# Side-chain changes in a minibinder against an actinomycete regulator

An arginine on an exposed strand marks this site on a putative transcriptional regulator from Actinomycetes. A 79-residue minibinder meets it with both a strand and a helix. All structures and binding outcomes here are computed, not measured.

Target: MRSRWRSTYSRYWVANSSTSRPSIGDRDAREADHLKIGVGDPVVRLRRLRSVDETPWLLVQTVLPAERFPTLSPTQLENASLYALLRRRFGVEPSGADRWISAVIPDRNDAELLELAPGKPVLAIESVAWDADGVPFELYHALHRSEESRFYVGIR

Starting binder: VSVSLERDPNGDVSAYAEADFEDADGNETDLTLEFVLDKDGDITIEDLEVSSDGDSDRAIKDFIAAAILAATDFKENLQ

In silico complex, binder last:
Amino acid sequence: MRSRWRSTYSRYWVANSSTSRPSIGDRDAREADHLKIGVGDPVVRLRRLRSVDETPWLLVQTVLPAERFPTLSPTQLENASLYALLRRRFGVEPSGADRWISAVIPDRNDAELLELAPGKPVLAIESVAWDADGVPFELYHALHRSEESRFYVGIR
Amino acid sequence: VSVSLERDPNGDVSAYAEADFEDADGNETDLTLEFVLDKDGDITIEDLEVSSDGDSDRAIKDFIAAAILAATDFKENLQ
Repeated sequence: MRSRWRSTYSRYWVANSSTSRPSIGDRDAREADHLKIGVGDPVVRLRRLRSVDETPWLLVQTVLPAERFPTLSPTQLENASLYALLRRRFGVEPSGADRWISAVIPDRNDAELLELAPGKPVLAIESVAWDADGVPFELYHALHRSEESRFYVGIR
Repeated sequence: VSVSLERDPNGDVSAYAEADFEDADGNETDLTLEFVLDKDGDITIEDLEVSSDGDSDRAIKDFIAAAILAATDFKENLQ
């Protein structure tokens, strides 16, 4: 059977979504700094697992300022593109991002979600994205399974 | 590895990547890469600068792969 370009079929599950209030401790200070909001300002936290042919390949955690996205709900994100939703409903035009890439060993829960043996390293992307006005709108953390064949898009 | 990404008005993604690291023998390598990822997924490298005390071939390959991953993941998110 001839192989063609695999259609990416992704299933998004919102594993954790809430409008946050200030939590115990100052863990939100890093998030507030990256998003240029106040420490303790409410955020939406999303966790999505993307799969191709029922095989998970990407685990994403996203933090958004809640005051900017007041009507965002987890139901809207099931099997949908987050950026397409943010653009369509909230007028966000992503303009750029700063990203940091490293190799990590995911914790047991994340490894199980990605269907990886314990101790297997993956690539992590941490990212801050901003809109056309230069305003940050997303703090993003993604764990990529290290299967390079799934990322061939015109690269030789 | 750090990568700064910006969308061009024509829909291309311009990328600037840099890394510095030290191997087990204390040799240092500093890398920068500028490239464009076009709307068709093609990469055009505009500049690659390498400063290294030792063998850097594997480090360069890993760096370019990581930078390209960061850019292609960003472009995929735009879909």

The binder's first strand pairs with the target's backbone from S95 to I101, which includes that arginine, R99. Its helix lies against target L123, I125, Y140, H144 and Y83. Each trial modifies the best design so far and is compared with it.

## Trial 1: G41->M and N77->D

Binder G41 has no steady target contact, while helix residue N77 rests against target Y83 and Y140. Put simply, G41->M with N77->D is predicted to weaken binding. D77 forms salt bridges with target R50 and R99, but the pose shifts and the helix loses contacts with target L123, I125 and Y140. The new charge pairs may not repay that loss, though M41, still clear of the target, could also contribute.

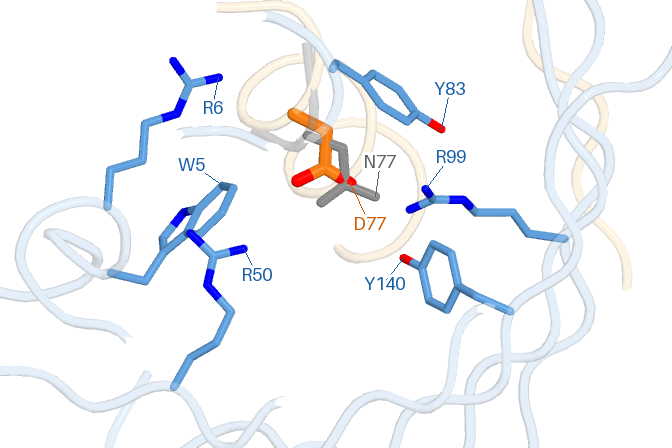
N77->D with target R50, Y83, R99 and Y140, showing the old side chain in gray, the new in orange and the target in blue. Throughout, dashed lines are the polar contacts of just the one model drawn; the text follows the consensus of the predictions, so the two can differ.

## Trial 2: V3->M

Binder V3 pairs with the backbone of target R99 and touches I101. V3->M is predicted to reduce affinity. M3 keeps both interactions, but binder S4, A66 and L69 lose contacts, suggesting that the longer side chain unsettles strand and helix.

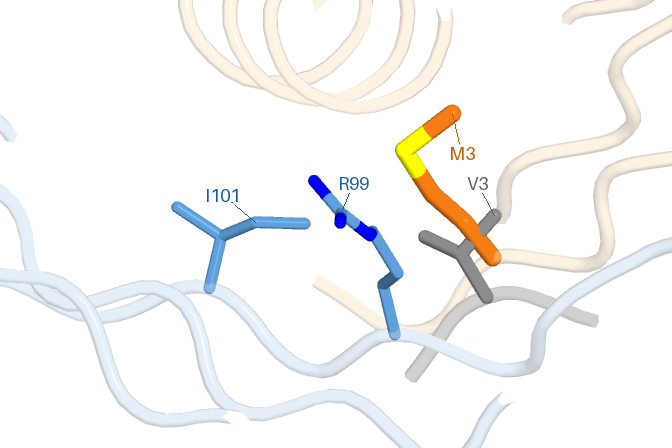
V3->M with target R99 and I101.

## Trial 3: S2->W and D73->S

Binder S2 grazes target R99 and W100. Helix residue D73 forms a salt bridge with target R99, hydrogen-bonds to Y140 and H144, and touches I125. The modelled effect of S2->W with D73->S is detrimental. W2 reaches target W100, but S73 keeps only a hydrogen bond to R99. Losing the carboxylate's network is the likelier cause.

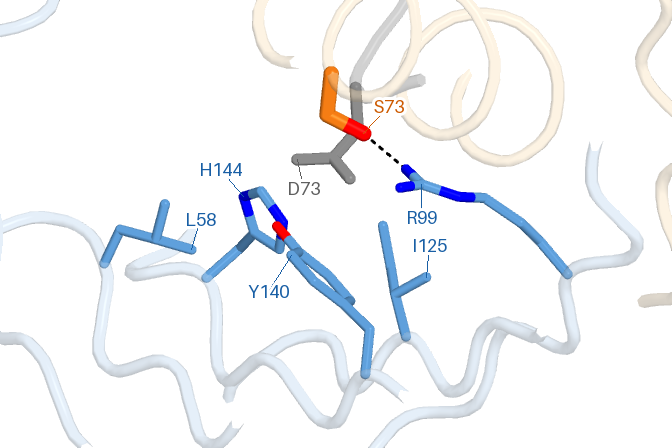
D73->S with target R99, I125, Y140 and H144.

## Trial 4: V1->E and E6->D

Binder V1 pairs with and rests against target I101, while E6 skims S95, G96 and W130. Modelling V1->E with E6->D suggests poorer binding. Both positions keep their contacts, but binder A66 leaves target I101 and binder L69 leaves target I125. A charge beside the nonpolar I101 may be unfavorable, although neither change is isolated.

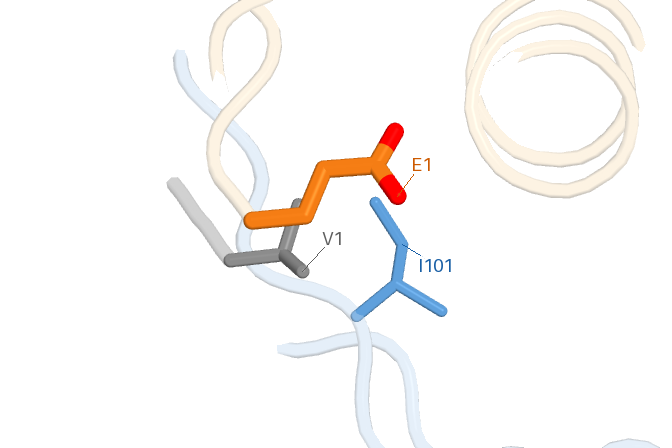
V1->E with target I101.

## Trial 5: D73->H

Binder D73 links target R99, Y140 and H144. With D73->H, the design is predicted to be a far worse binder. No reliable pose emerges, so new contacts cannot be assigned. Histidine is bulkier and lacks the negative charge that presumably suits R99.

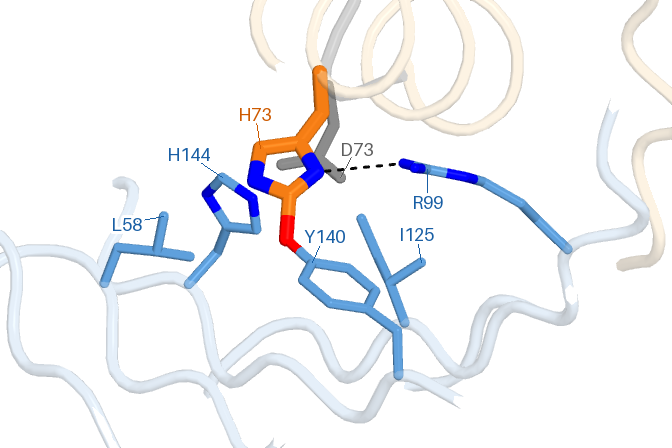
D73->H with target R99, I125, Y140 and H144.

## Trial 6: L5->M

Binder L5 pairs with the backbone of target A97 and lies against R99. The L5->M variant behaves as a severely compromised binder in the model. M5 retains these interactions and adds contact with A97, so the contacts do not explain the drop.

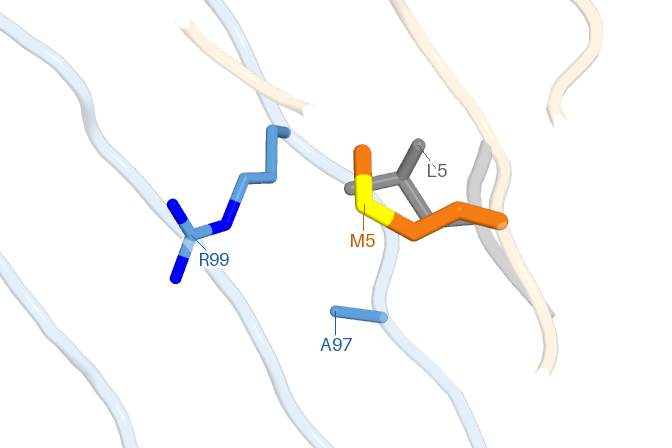
L5->M with target A97 and R99.

## Trial 7: S4->T and L5->V

Binder S4 hydrogen-bonds to target D98, next to L5 at target A97 and R99. Together, S4->T and L5->V are predicted to tighten binding, and both are carried forward. T4 keeps the hydrogen bond and reaches target W130, V5 touches A97 and R99, and binder R7 gains a salt bridge with target E93. Both new residues are beta-branched and may steady the strand, but their contributions cannot be separated.

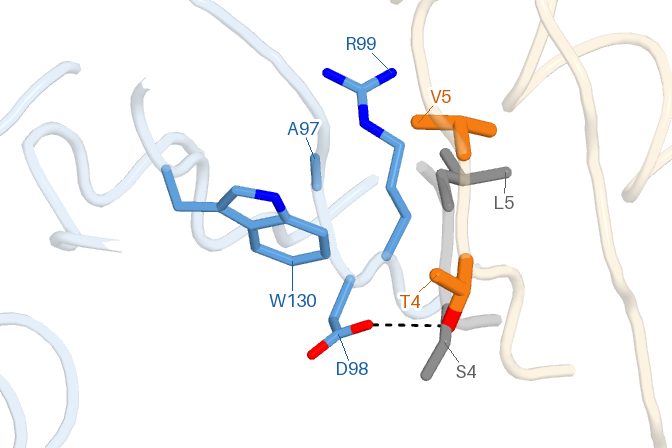
S4->T and L5->V with target A97, D98, R99 and W130.

## Trial 8: V3->Q

Binder V3 sits against target I101. V3->Q is predicted to lower affinity. Q3 keeps its backbone pairing but contacts target R99 in place of I101, and binder A66 and L69 lose nonpolar contacts. As with methionine, a longer side chain seems to disturb the helix.

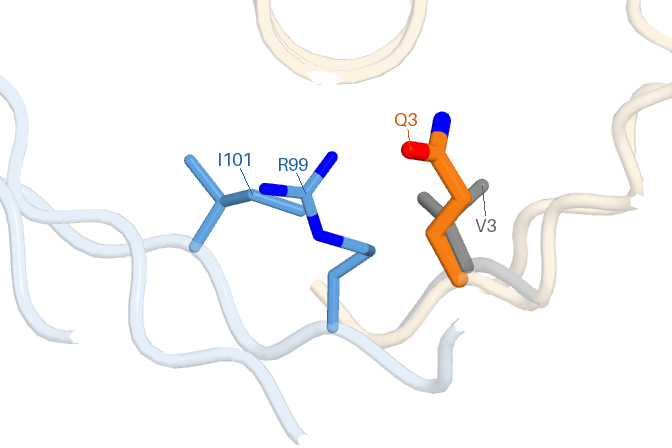
V3->Q with target R99 and I101.

## Trial 9: V3->Y

V3->Y places an aromatic ring where the binder's valine meets target I101. Its computed effect on binding is strongly detrimental. The complex cannot be placed with confidence, plausibly because the ring does not fit.

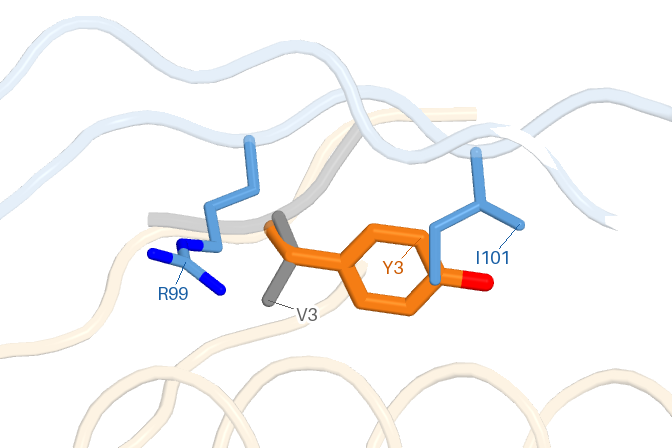
V3->Y with target R99 and I101.

## Trial 10: D73->N and Q79->V

Binder D73 pairs its charge with target R99, while terminal Q79 only brushes target S81, A84 and R87. Modelling D73->N with Q79->V suggests much poorer binding. N73 hydrogen-bonds to R99 and Y140 but loses the salt bridge and H144, and binder N77 loses a hydrogen bond to Y140. V79 gains a backbone hydrogen bond to S81. Asparagine nearly matches aspartate in shape, so the missing charge is the main suspect.

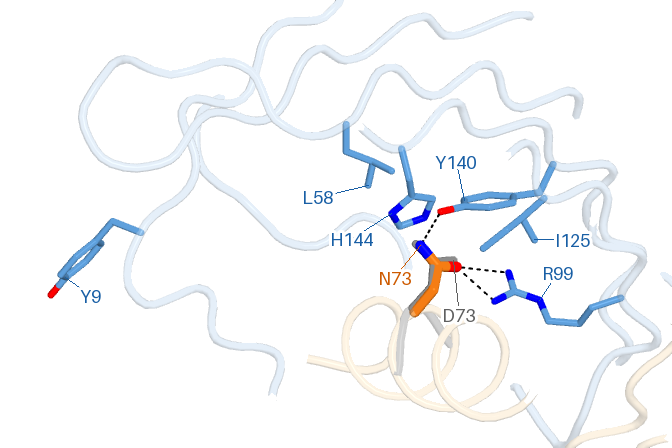
D73->N with target R99, I125, Y140 and H144.

## Trial 11: S2->K

Binder S2 makes only marginal contact with target R99 and W100. S2->K is predicted to give a better binder and is carried forward. K2 lies against target D98 and W100, although binder V1 loses side-chain contact with target I101. Lysine's long chain probably covers the tryptophan while bringing positive charge near the aspartate, though no salt bridge is modelled.

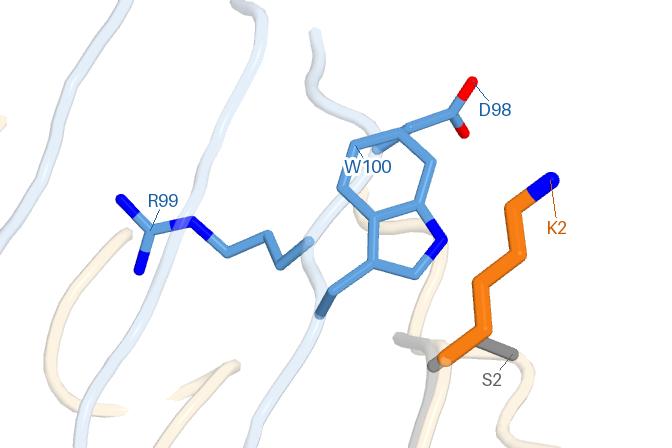
S2->K with target D98, R99 and W100.

## Trial 12: E6->R

Binder E6 lies at the fringe of target S95, G96 and W130. E6->R leaves predicted binding about the same and is not kept. R6 is equally peripheral, which may explain why reversing the charge matters little. Binder R7 loses its hydrogen bond to the backbone of target P94.

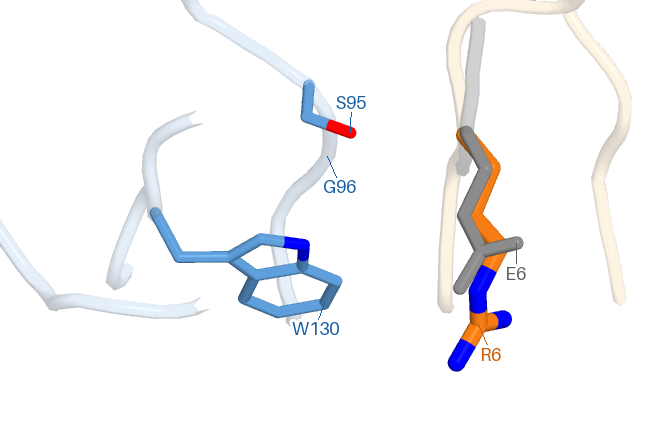
E6->R with target S95, G96 and W130.

## Trial 13: A70->S and N77->Q

Binder A70 nestles against target R99 and I101, its backbone hydrogen-bonded to R99. Binder N77 touches target Y83 and hydrogen-bonds to Y140. A70->S with N77->Q is predicted to reduce affinity. S70 trades close packing against R99 for another hydrogen bond, and Q77 hydrogen-bonds to target Y83, R99 and E138 instead of Y140. The added polar contacts may not offset the cost of shedding water.

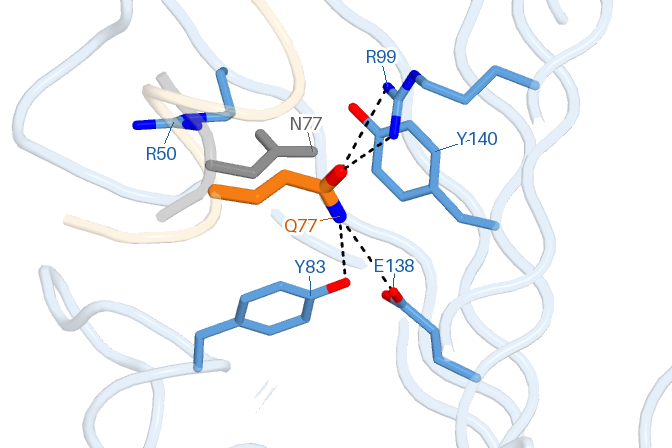
N77->Q with target Y83, R99, E138 and Y140.

## Trial 14: A70->S

Here A70->S alone replaces the binder's methyl group beside target R99 and I101. The predicted effect is detrimental. S70 keeps the backbone hydrogen bond and I101 contact but again loses packing against R99. A hydroxyl appears ill-suited here, and this may account for the previous result without implicating Q77.

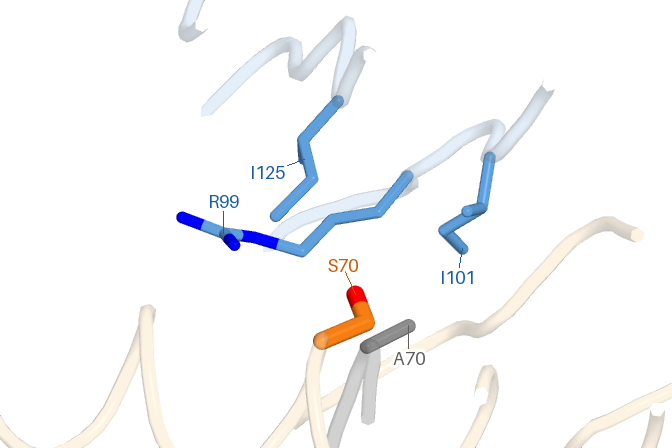
A70->S with target R99, I101 and I125.

## Trial 15: V3->W and L69->V

Binder V3 touches target I101, and helix residue L69 covers target L123, I125 and H144. Modelling V3->W with L69->V suggests far poorer binding. W3 still touches I101, but V69 meets only target F151. Binder V1 loses its backbone pairing, and binder D73 its hydrogen bond to H144. Crowding at position 3 and a gap at 69 could both contribute.

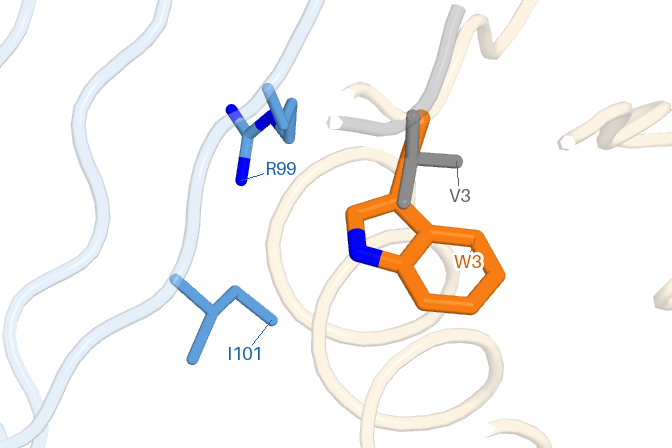
V3->W with target R99 and I101.

## Trial 16: F21->L and L69->A

Binder F21 has no lasting target contact, whereas L69 fills the patch at target L123, I125 and H144. F21->L with L69->A is predicted to give a worse binder. A69 scarcely reaches L123 and I125, probably leaving nonpolar surface uncovered. L21 stays off the target but might affect the binder's fold.

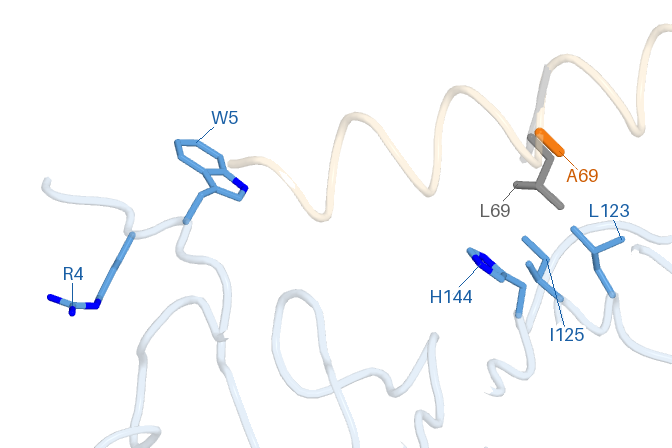
L69->A with target L123, I125 and H144.

## Trial 17: F74->W and E76->D

Binder F74 lies over target G96, A97 and R99, and binder E76 touches target W5. The variant with F74->W and E76->D is predicted to bind about as well as the best design so far, and is not kept. W74 extends to target Y83 and S95, while D76 loses steady contact and binder T72 also leaves W5. The site seems to accommodate the larger ring without a net gain.

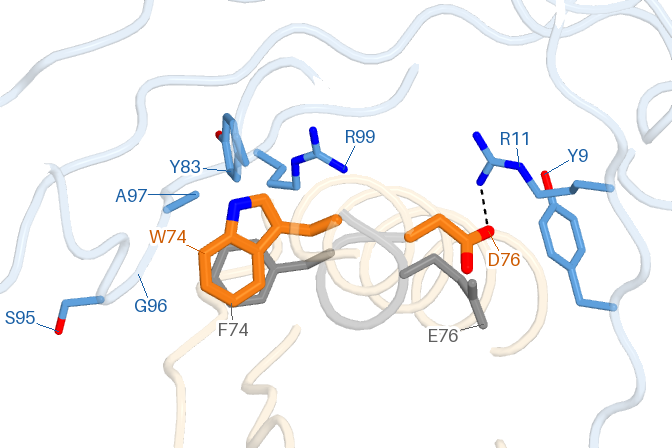
F74->W and E76->D with target Y83, S95, G96, A97 and R99.

## Trial 18: K61->R and E76->D

Binder K61 makes no steady target contact, and E76 rests on target W5. K61->R with E76->D leaves predicted binding essentially unchanged, and neither is kept. R61 remains clear of the target and D76 only grazes target M1, suggesting that the W5 contact contributes little.

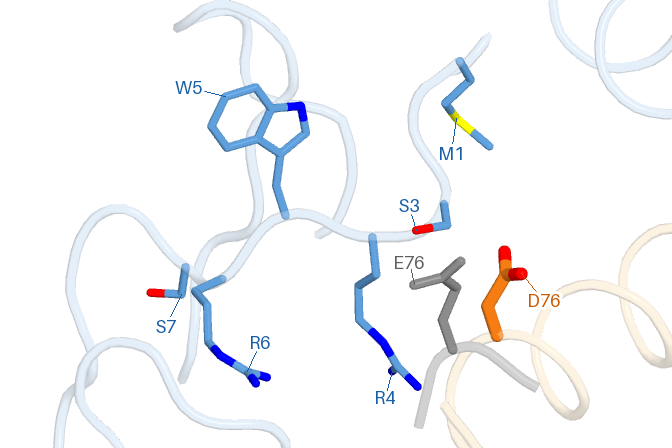
E76->D with target M1, R4, W5 and R6.

## Trial 19: D42->F and D73->E

Binder D42 forms a salt bridge with target R2, and binder D73 with target R99. D42->F with D73->E is predicted to reduce affinity. F42 exchanges its salt bridge for packing against target R2, G154 and R156. E73 preserves the aspartate's interactions, but binder L69 loses target H144 and binder N77 loses packing against target Y140. Either the lost charge pair or the longer acid could be responsible.

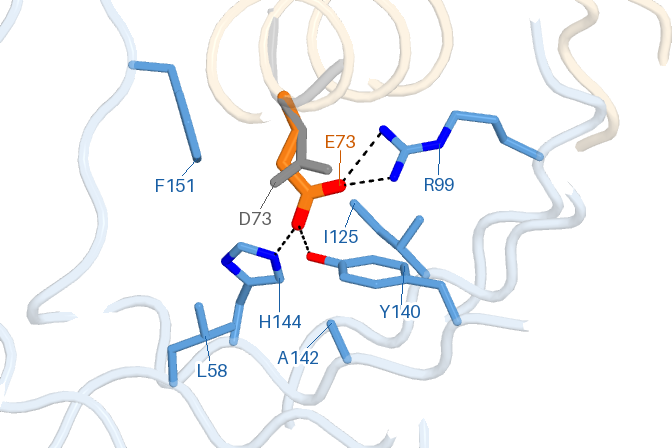
D73->E with target R99, I125, Y140 and H144.

## The final design

The best design overall comes from trial 11 and carries S2->K, S4->T and L5->V. It is predicted to bind far better than the start, with a confidently modelled interface.

Final binder: VKVTVERDPNGDVSAYAEADFEDADGNETDLTLEFVLDKDGDITIEDLEVSSDGDSDRAIKDFIAAAILAATDFKENLQ

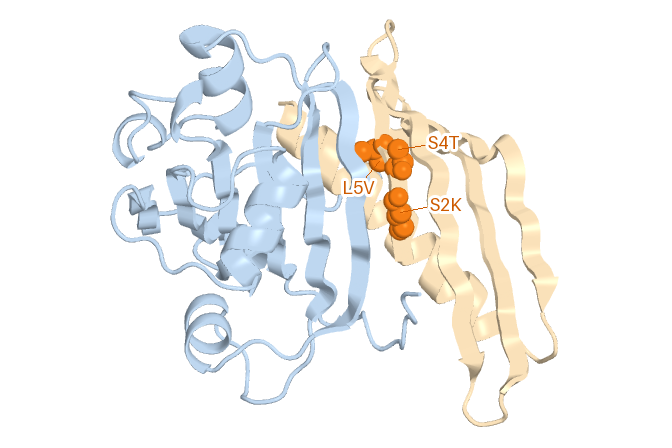
The final complex, with the target in pale blue, the binder in pale orange and side chains differing from the start as orange spheres.

## What this target wants

The predictions favor a binder strand paired with target S95 to I101, with lysine at position 2 beside target D98 and W100, and compact, beta-branched residues at 3 to 5. Larger side chains at 3 and methionine at 5 fare poorly. Threonine at 4 is supported only together with valine at 5.

On the helix, the predictions favor aspartate at 73 to engage target R99, Y140 and H144, alanine rather than serine at 70, and leucine at 69 over target L123 and I125. Position 74 accepts either aromatic ring tested, and neither replacement for asparagine at 77 appears in a better design. Positions 6, 61 and 76 seem tolerant. The main things to avoid are removing the charge at 73, enlarging 3 and probably shortening 69.